User: The target is Polyprotein, from Pentapetalae; the sequence may be one domain of it.
Target sequence: MPHGKTIDVQFNNRNQAIGKEGRNLASFLGIIARNPKLTPLNIDDWRSFDQDQKKKLVELVRRKFSIPARGEDFVKTSLGKKLKDYKCELRCKYMTRYKTIDALIKSKPTRIPMDQWIGLVSYWLSDKGKVTTLEKTNT
Starting binder, a minibinder of 66 residues: SDEEEEEELEDFKESVEDYAEILSDNPDDDDLEEFFIELFAEQFGEEAVEIFEEFLEEMRRRRRRQ

In silico complex, binder last:
């Protein structure tokens, strides 16, 4: 990185980002989690997400955010949660409106790559995706 | 369709507002703005950058008046 300011983020004893800088970091992580080029939608489990890509995402954050070493765990954990939340938003929006795989594929948002969309939709319609969603919705 | 266009516009506006909120909190950080323009262009394409830059300039004008 050439010279420039960073946003210095402080963390409390529970490893939570605090203050205005913590809110800025959280908003930025939300932006990343909604960008399918950075966080692909066709990976069911965050643990299975490419470790090199997770490292690249931390490096992306560190271009402008100064975080301690333990803050890297916060970033990774927060991204996983925000990505799950984004997938839930997409499911609620699309599965209530479109009932067949053909309709869902035809309705793909422009900014989501087709290969990722097919993977996400196929998961929603699979037995595993239906069971997982019912458990979250009913409890 | 018109519904798909409206949804894409809402996603675009939400992203613009999130980027702009962070920039508003860090008004003197020109490196941050340049960084976000790069990310924005990767996310939405180069043709959308001019709209984003105009939005940021309008926000800076409003802040100076306050």
None of these binders has been made or tested, so the structures and the binding effects alike are computed predictions. The first step is I22F/D31E. In the starting design, I22 on helix 1 packs on target N24, S27 and F28, while D31 on helix 2 only grazes target H3, G4 and K64. How would the double change alter the binder's engagement with the target?

Advisor: It is predicted to weaken engagement severely, so the starting design stays the running best. The model gives no trustworthy placement for F22 or E31, so their new contacts can't be read. D31E keeps its negative charge and I22F keeps a hydrophobic side chain. One possible reason is size, since phenylalanine is bulkier than the isoleucine it replaces, but the pair was changed together and neither can be blamed alone.

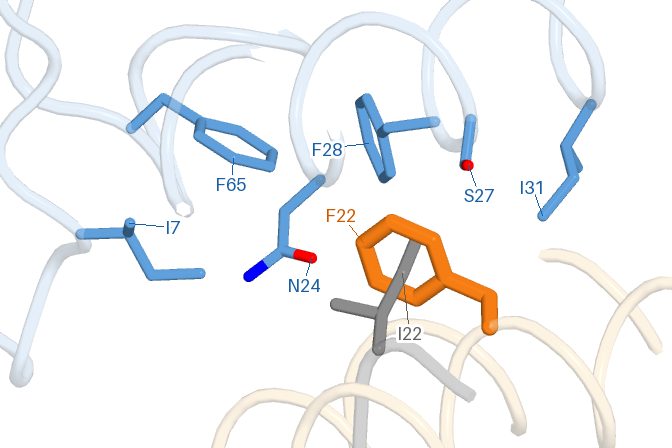
I22F in close-up, with the old side chain gray, the new one orange and target residues including N24, S27 and F28 blue. Dashes in these pictures mark polar contacts in a single prediction; the text goes by what most predictions agree on, which may be fewer bonds.

User: Next is E8D/N26Y. E8, on helix 1, hydrogen-bonds to target T110 and to its backbone, and packs on it too. N26, in the loop between the helices, packs on target I7 and hydrogen-bonds to target N24. Rank this against the running best: which is predicted to bind more strongly?

Advisor: The variant is predicted to be the stronger, and it becomes the running best. D8 keeps a hydrogen bond to T110 but loses the one to its backbone and the packing. Y26 still packs on I7 and hydrogen-bonds to N24, and now packs on N24 as well. Nearby, E7 stops packing on target K93. The likely gain is at position 26, where a large aromatic ring adds contact without giving up the hydrogen bond, though no variant separates the two changes.

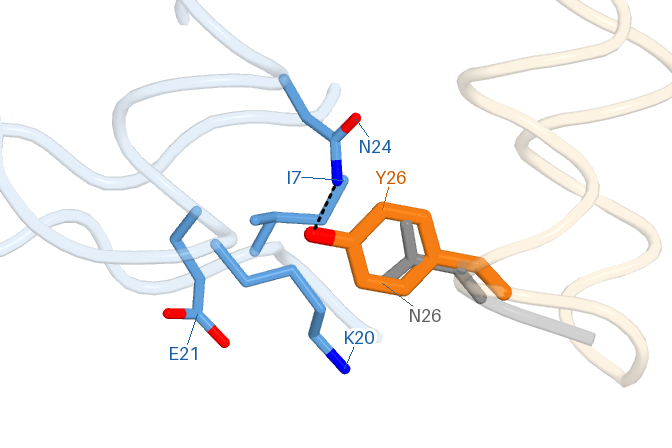
N26Y in close-up beside target I7, K20, E21 and N24.

User: I'd like to understand how D11W/F36W affects how well the binder recognises the target. D11, on helix 1, has no steady target contact, and F36, on helix 2, packs on target F28.

Advisor: Recognition is predicted to suffer badly, and the running best stays as it was. On paper the contacts grow: W11 packs on target R111, and W36 packs on target I31 as well as F28. The one visible loss is I22's contact with target N24. That doesn't explain so large a drop; it shows only that more aromatic contact does not guarantee better predicted binding.

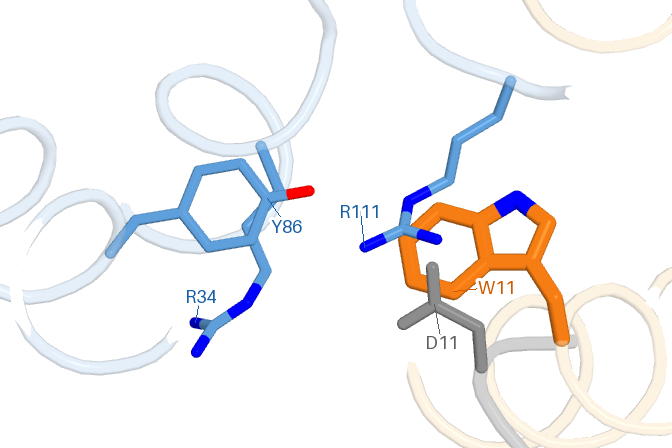
D11W in close-up beside target R34, Y86 and R111.

User: Then D29E/F44E. D29, in the loop, packs on target K5 and forms a salt bridge with target K64. F44, on helix 2, packs on target R111. Does this variant show enhanced predicted affinity over the running best?

Advisor: No, it is predicted to be greatly diminished, and it is set aside. Neither glutamate has a placement worth reading. Charge alone doesn't account for the result: D29E stays negative near a lysine, and F44E puts a negative charge near an arginine, which ought to attract. D29E does lengthen the side chain and F44E removes an aromatic ring, but which of these matters is left open.

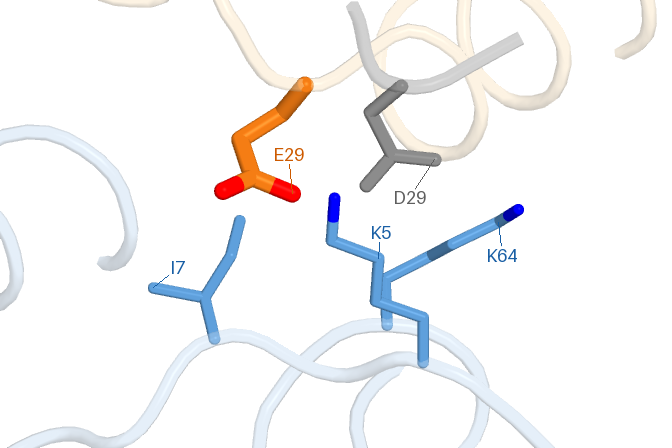
D29E in close-up beside target K5, I7 and K64.

User: What about D18M/I22Y? Both residues are on helix 1. D18 packs on target I31, and I22 packs on target N24, S27 and F28. How would this change engagement?

Advisor: Engagement is predicted to weaken severely, so the running best is kept. Again the model settles on no reliable position for either new side chain. As with I22F, the new residue at 22 is an aromatic larger than isoleucine, so size is a reasonable suspect at that position. D18M also removes a negative charge, and the two effects can't be told apart here.

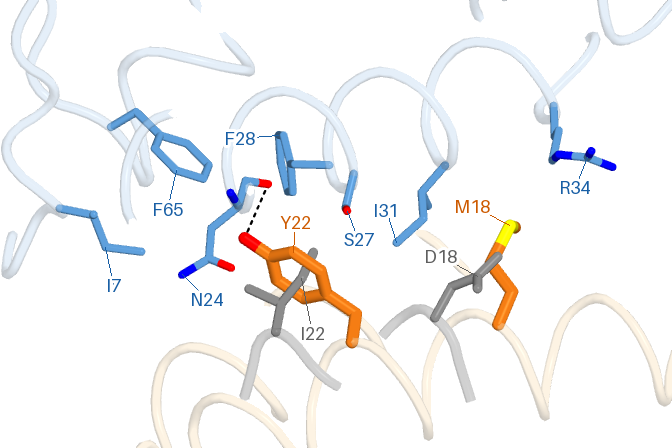
D18M and I22Y in close-up, with target residues including N24, F28, I31 and R34.

User: The next step is E5T/D11E, again on helix 1. Neither E5 nor D11 has a steady contact with the target. Which ranks higher in predicted binding, this variant or the running best?

Advisor: The variant is predicted to bind more strongly, and it becomes the running best. T5 still touches nothing steadily. E11 forms a salt bridge with target R34 and packs on target R111, although it also sits near target E89, a like charge. D8 regains its packing on T110. The likely reason is E11's longer side chain, which carries the same negative charge as aspartate but now meets a positive partner. E5T's share isn't isolated.

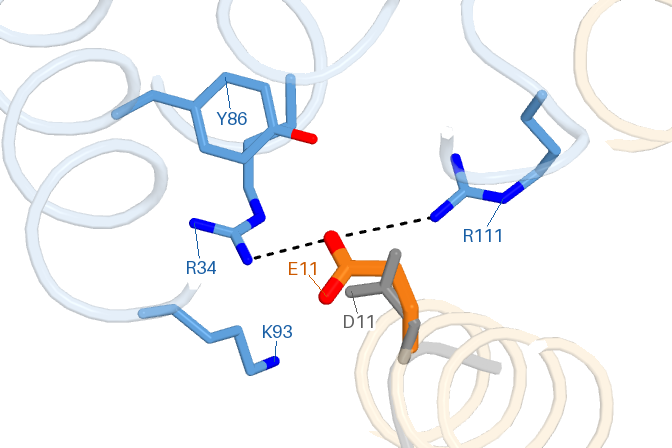
D11E in close-up beside target R34, Y86, K93 and R111.

User: Can you help me see what D29L/L32E does to recognition? In the running best, D29 holds a salt bridge with target K64, and L32, at the start of helix 2, packs on the same lysine.

Advisor: Recognition is predicted to suffer badly, and the change is not carried forward. The new contacts can't be read with any confidence. A plausible reason is that D29L gives up the negative charge facing K64. L32E places a negative charge near that lysine, yet this evidently doesn't rescue the pair.

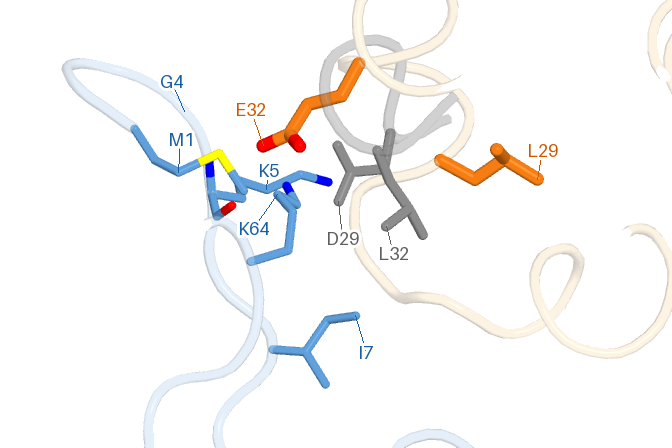
D29L and L32E laid onto the earlier design's pose, beside target residues including K5, I7 and K64.

User: Now F35I/Q43N, both on helix 2. F35 packs on target F28, L60, R63 and K64, and Q43 packs on target N35. Is the predicted affinity enhanced over the running best?

Advisor: No, it is diminished, clearly though less drastically than in several earlier steps. The running best stands. I35 keeps R63 and K64 but loses F28 and L60. N43 still packs on N35, and adds packing and a hydrogen bond to target R111. The likely cost is at 35, where the smaller isoleucine covers less hydrophobic surface, and the new hydrogen bond doesn't make up for it.

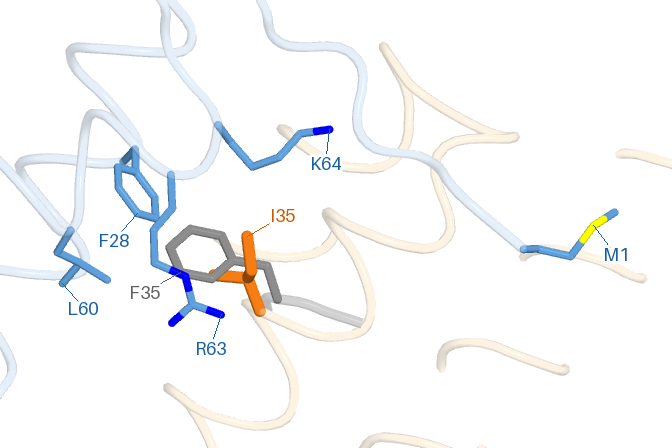
F35I in close-up, with target residues including F28, L60, R63 and K64.

User: How would F12E/L32Y change engagement? F12, on helix 1, makes only slight contact with target R111, and L32 packs on target K64.

Advisor: It is predicted to weaken engagement severely, and the running best is unchanged. Neither E12 nor Y32 is placed reliably. F12 does so little at the target that its contacts don't explain the fall, and tyrosine at 32 could in principle still pack on a lysine. The cause stays unresolved.

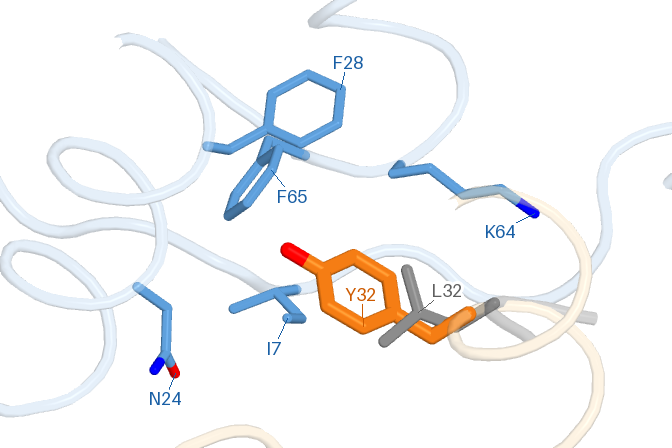
L32Y in close-up, with target residues including N24, F28 and K64.

User: Next, Y19K/F36Y. Y19, on helix 1, packs on target I31, and F36 packs on target F28. Rank the variant against the running best.

Advisor: The running best is predicted to bind far more strongly, so it stays. No dependable contacts can be read for K19 or Y36. Lysine brings a positive charge to a spot beside hydrophobic I31, which probably suits it poorly. F36Y adds only a hydroxyl to the ring, but its own effect can't be separated.

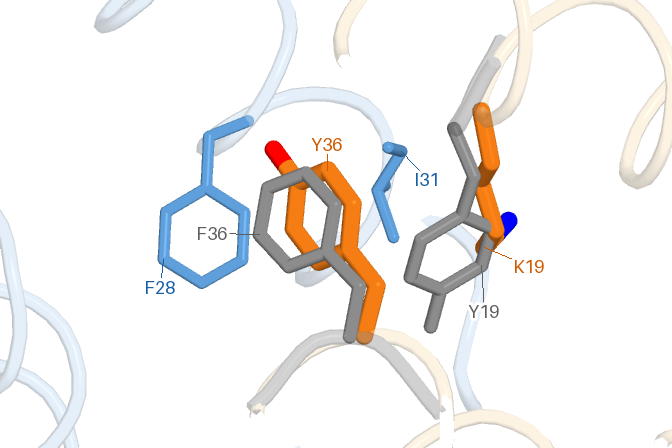
Y19K and F36Y laid onto the earlier design's pose, beside target F28 and I31.

User: I'm curious what E7Y/E11L does to recognition. E7 has a salt bridge with target R97. E11 has one with target R34, packs on target R111 and lies near the like charge of target E89.

Advisor: Recognition is predicted to look essentially the same, so the running best is retained. Y7 hydrogen-bonds to target Y86 and packs on L90, K93, Y94 and P109. L11 packs on R34, and Q43 gains a hydrogen bond to R34's backbone. Two salt bridges are lost, and the wider packing probably offsets them.

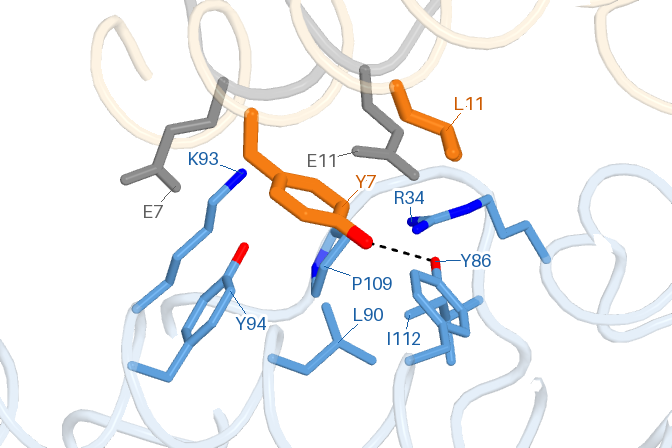
E7Y and E11L in close-up, with target residues including R34, Y86, K93, Y94 and P109.

User: And E3W/E4Q, near the start of helix 1? E3 has a salt bridge with target R97 and a hydrogen bond to target Y98, while E4 has no steady contact. Does the variant gain predicted affinity?

Advisor: No, it is comparable, and the running best stays. W3 and Q4 both lack steady contacts, and D8 no longer packs on T110. The loss of E3's salt bridge seems to cost little in the prediction, perhaps because a charged pair at this end of the helix adds little overall.

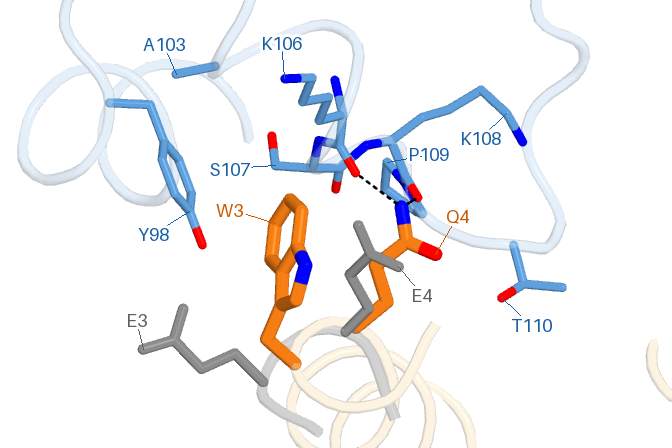
E3W and E4Q in close-up, with target residues including Y98, K106, P109 and T110.

User: How would E7L/F44Y change engagement? E7 pairs with target R97, and F44 packs on target R111.

Advisor: Engagement is predicted to be unchanged, so the running best is kept. L7 packs on target Y94 and R97, and Y44 still packs on R111. Hydrophobic packing at 7 plausibly stands in for the lost charge, as it may for E7Y, and tyrosine at 44 keeps the aromatic ring.

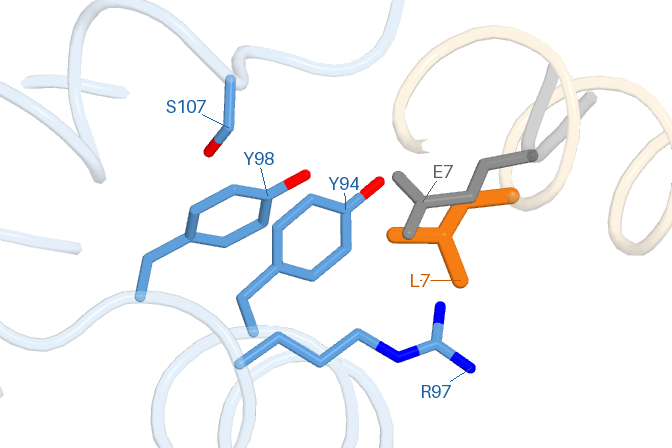
E7L in close-up beside target Y94, R97, Y98 and S107.

User: Now Y19L/Q43H. Y19 packs on target I31, and Q43 packs on target N35. Which is predicted to bind more strongly, the variant or the running best?

Advisor: The running best, by a wide margin. L19 still packs on I31 and H43 still packs on N35, but Y26 loses its packing on N24 and F44 loses R111. Leucine lacks tyrosine's aromatic ring, which may matter, but the direct contacts at 19 and 43 don't explain so large a drop.

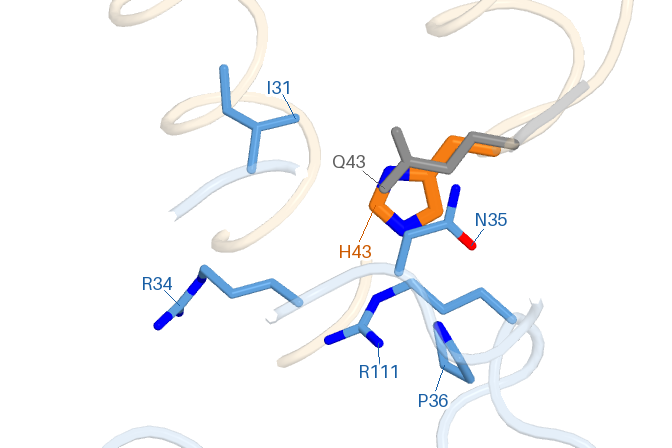
Q43H in close-up, with target residues including R34, N35 and R111.

User: What does E14P/F44H do to recognition? E14, on helix 1, sits near target E89, a like charge, and F44 packs on target R111.

Advisor: Recognition is predicted to suffer badly, and the running best remains. P14 has no steady contact. H44 packs on R111 and hydrogen-bonds to it, and Q43 gains a hydrogen bond to R34's backbone. However, E11 loses its salt bridge with R34, and D8 loses its hydrogen bond to T110's backbone. Proline disrupts helices, so E14P is the likelier culprit, though this isn't isolated.

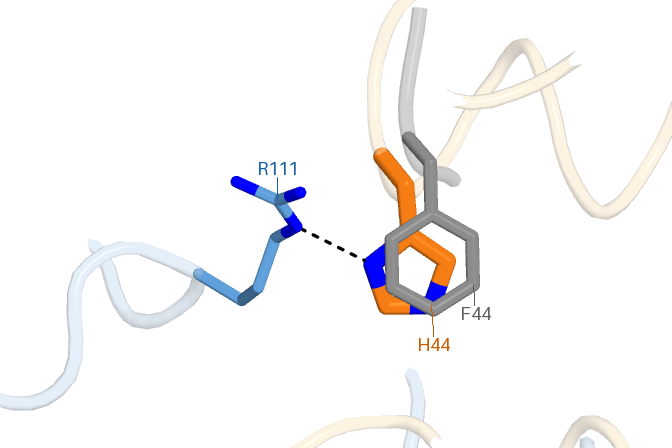
F44H in close-up beside target R111.

User: Then E3S/E38H. E3 has its salt bridge with target R97 and hydrogen bond to target Y98, and E38, on helix 2, has a salt bridge with target R63. Is predicted affinity enhanced?

Advisor: No, it is comparable, and the running best is not replaced. S3 and H38 make no steady contact, and F44 loses R111. In exchange, E7 forms a salt bridge with target R111 and E10 forms one with target K93. These new charge pairs may compensate for the lost ones.

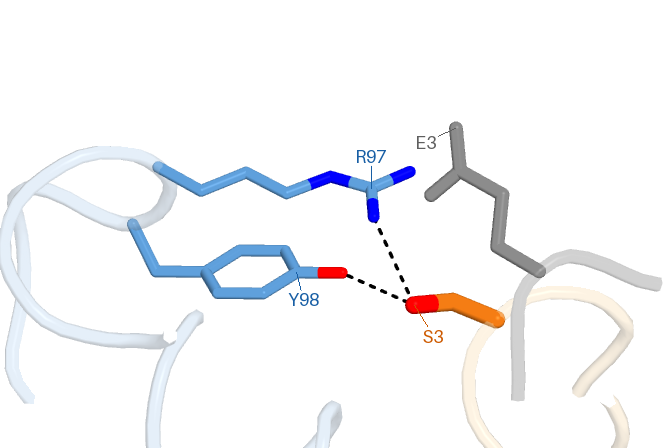
E3S in close-up beside target R97 and Y98.

User: Which design comes out best overall, and what does this target want from a binder?

Advisor: The best is the running best from the E5T/D11E step. It differs from the start by E5T, E8D, D11E and N26Y, and is predicted to bind much more strongly.
Final binder: SDEETEEDLEEFKESVEDYAEILSDYPDDDDLEEFFIELFAEQFGEEAVEIFEEFLEEMRRRRRRQ

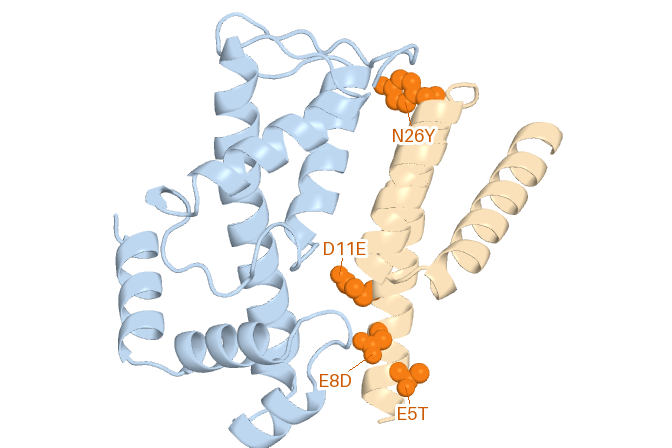
The whole final complex, with the target pale blue, the binder pale orange and the changed side chains as orange spheres.

The predictions favor a hydrophobic core facing target F28, L60 and I31, built from I22, F35, F36, L39 and Y19. At 22, they favor isoleucine over the larger phenylalanine or tyrosine. At 35, phenylalanine looks better than isoleucine. At 36, both tryptophan and tyrosine came with large losses, as did lysine and leucine at 19, always alongside a second change.

In the loop, tyrosine at 26 is favored for packing on I7 and N24 while keeping a hydrogen bond. Aspartate at 29, facing K64, is best left alone, since glutamate and leucine both appeared in much weaker pairs. The same caution covers L32, where glutamate and tyrosine did.

Around the target's many arginines and lysines, negative side chains suit the surface, but not every salt bridge is essential. Glutamate at 11 is favored over aspartate, yet leucine was tolerated there alongside E7Y. Positions 3 and 7 accept uncharged residues, and 38 accepted histidine alongside E3S. At 44, an aromatic ring facing R111 seems sensible: tyrosine was tolerated and glutamate was not, while histidine's poor showing came together with a proline.

What to avoid, on these predictions, is proline within helix 1, oversized residues at 22, and trusting a longer list of contacts by itself, since D11W/F36W gained contacts and still fell far behind.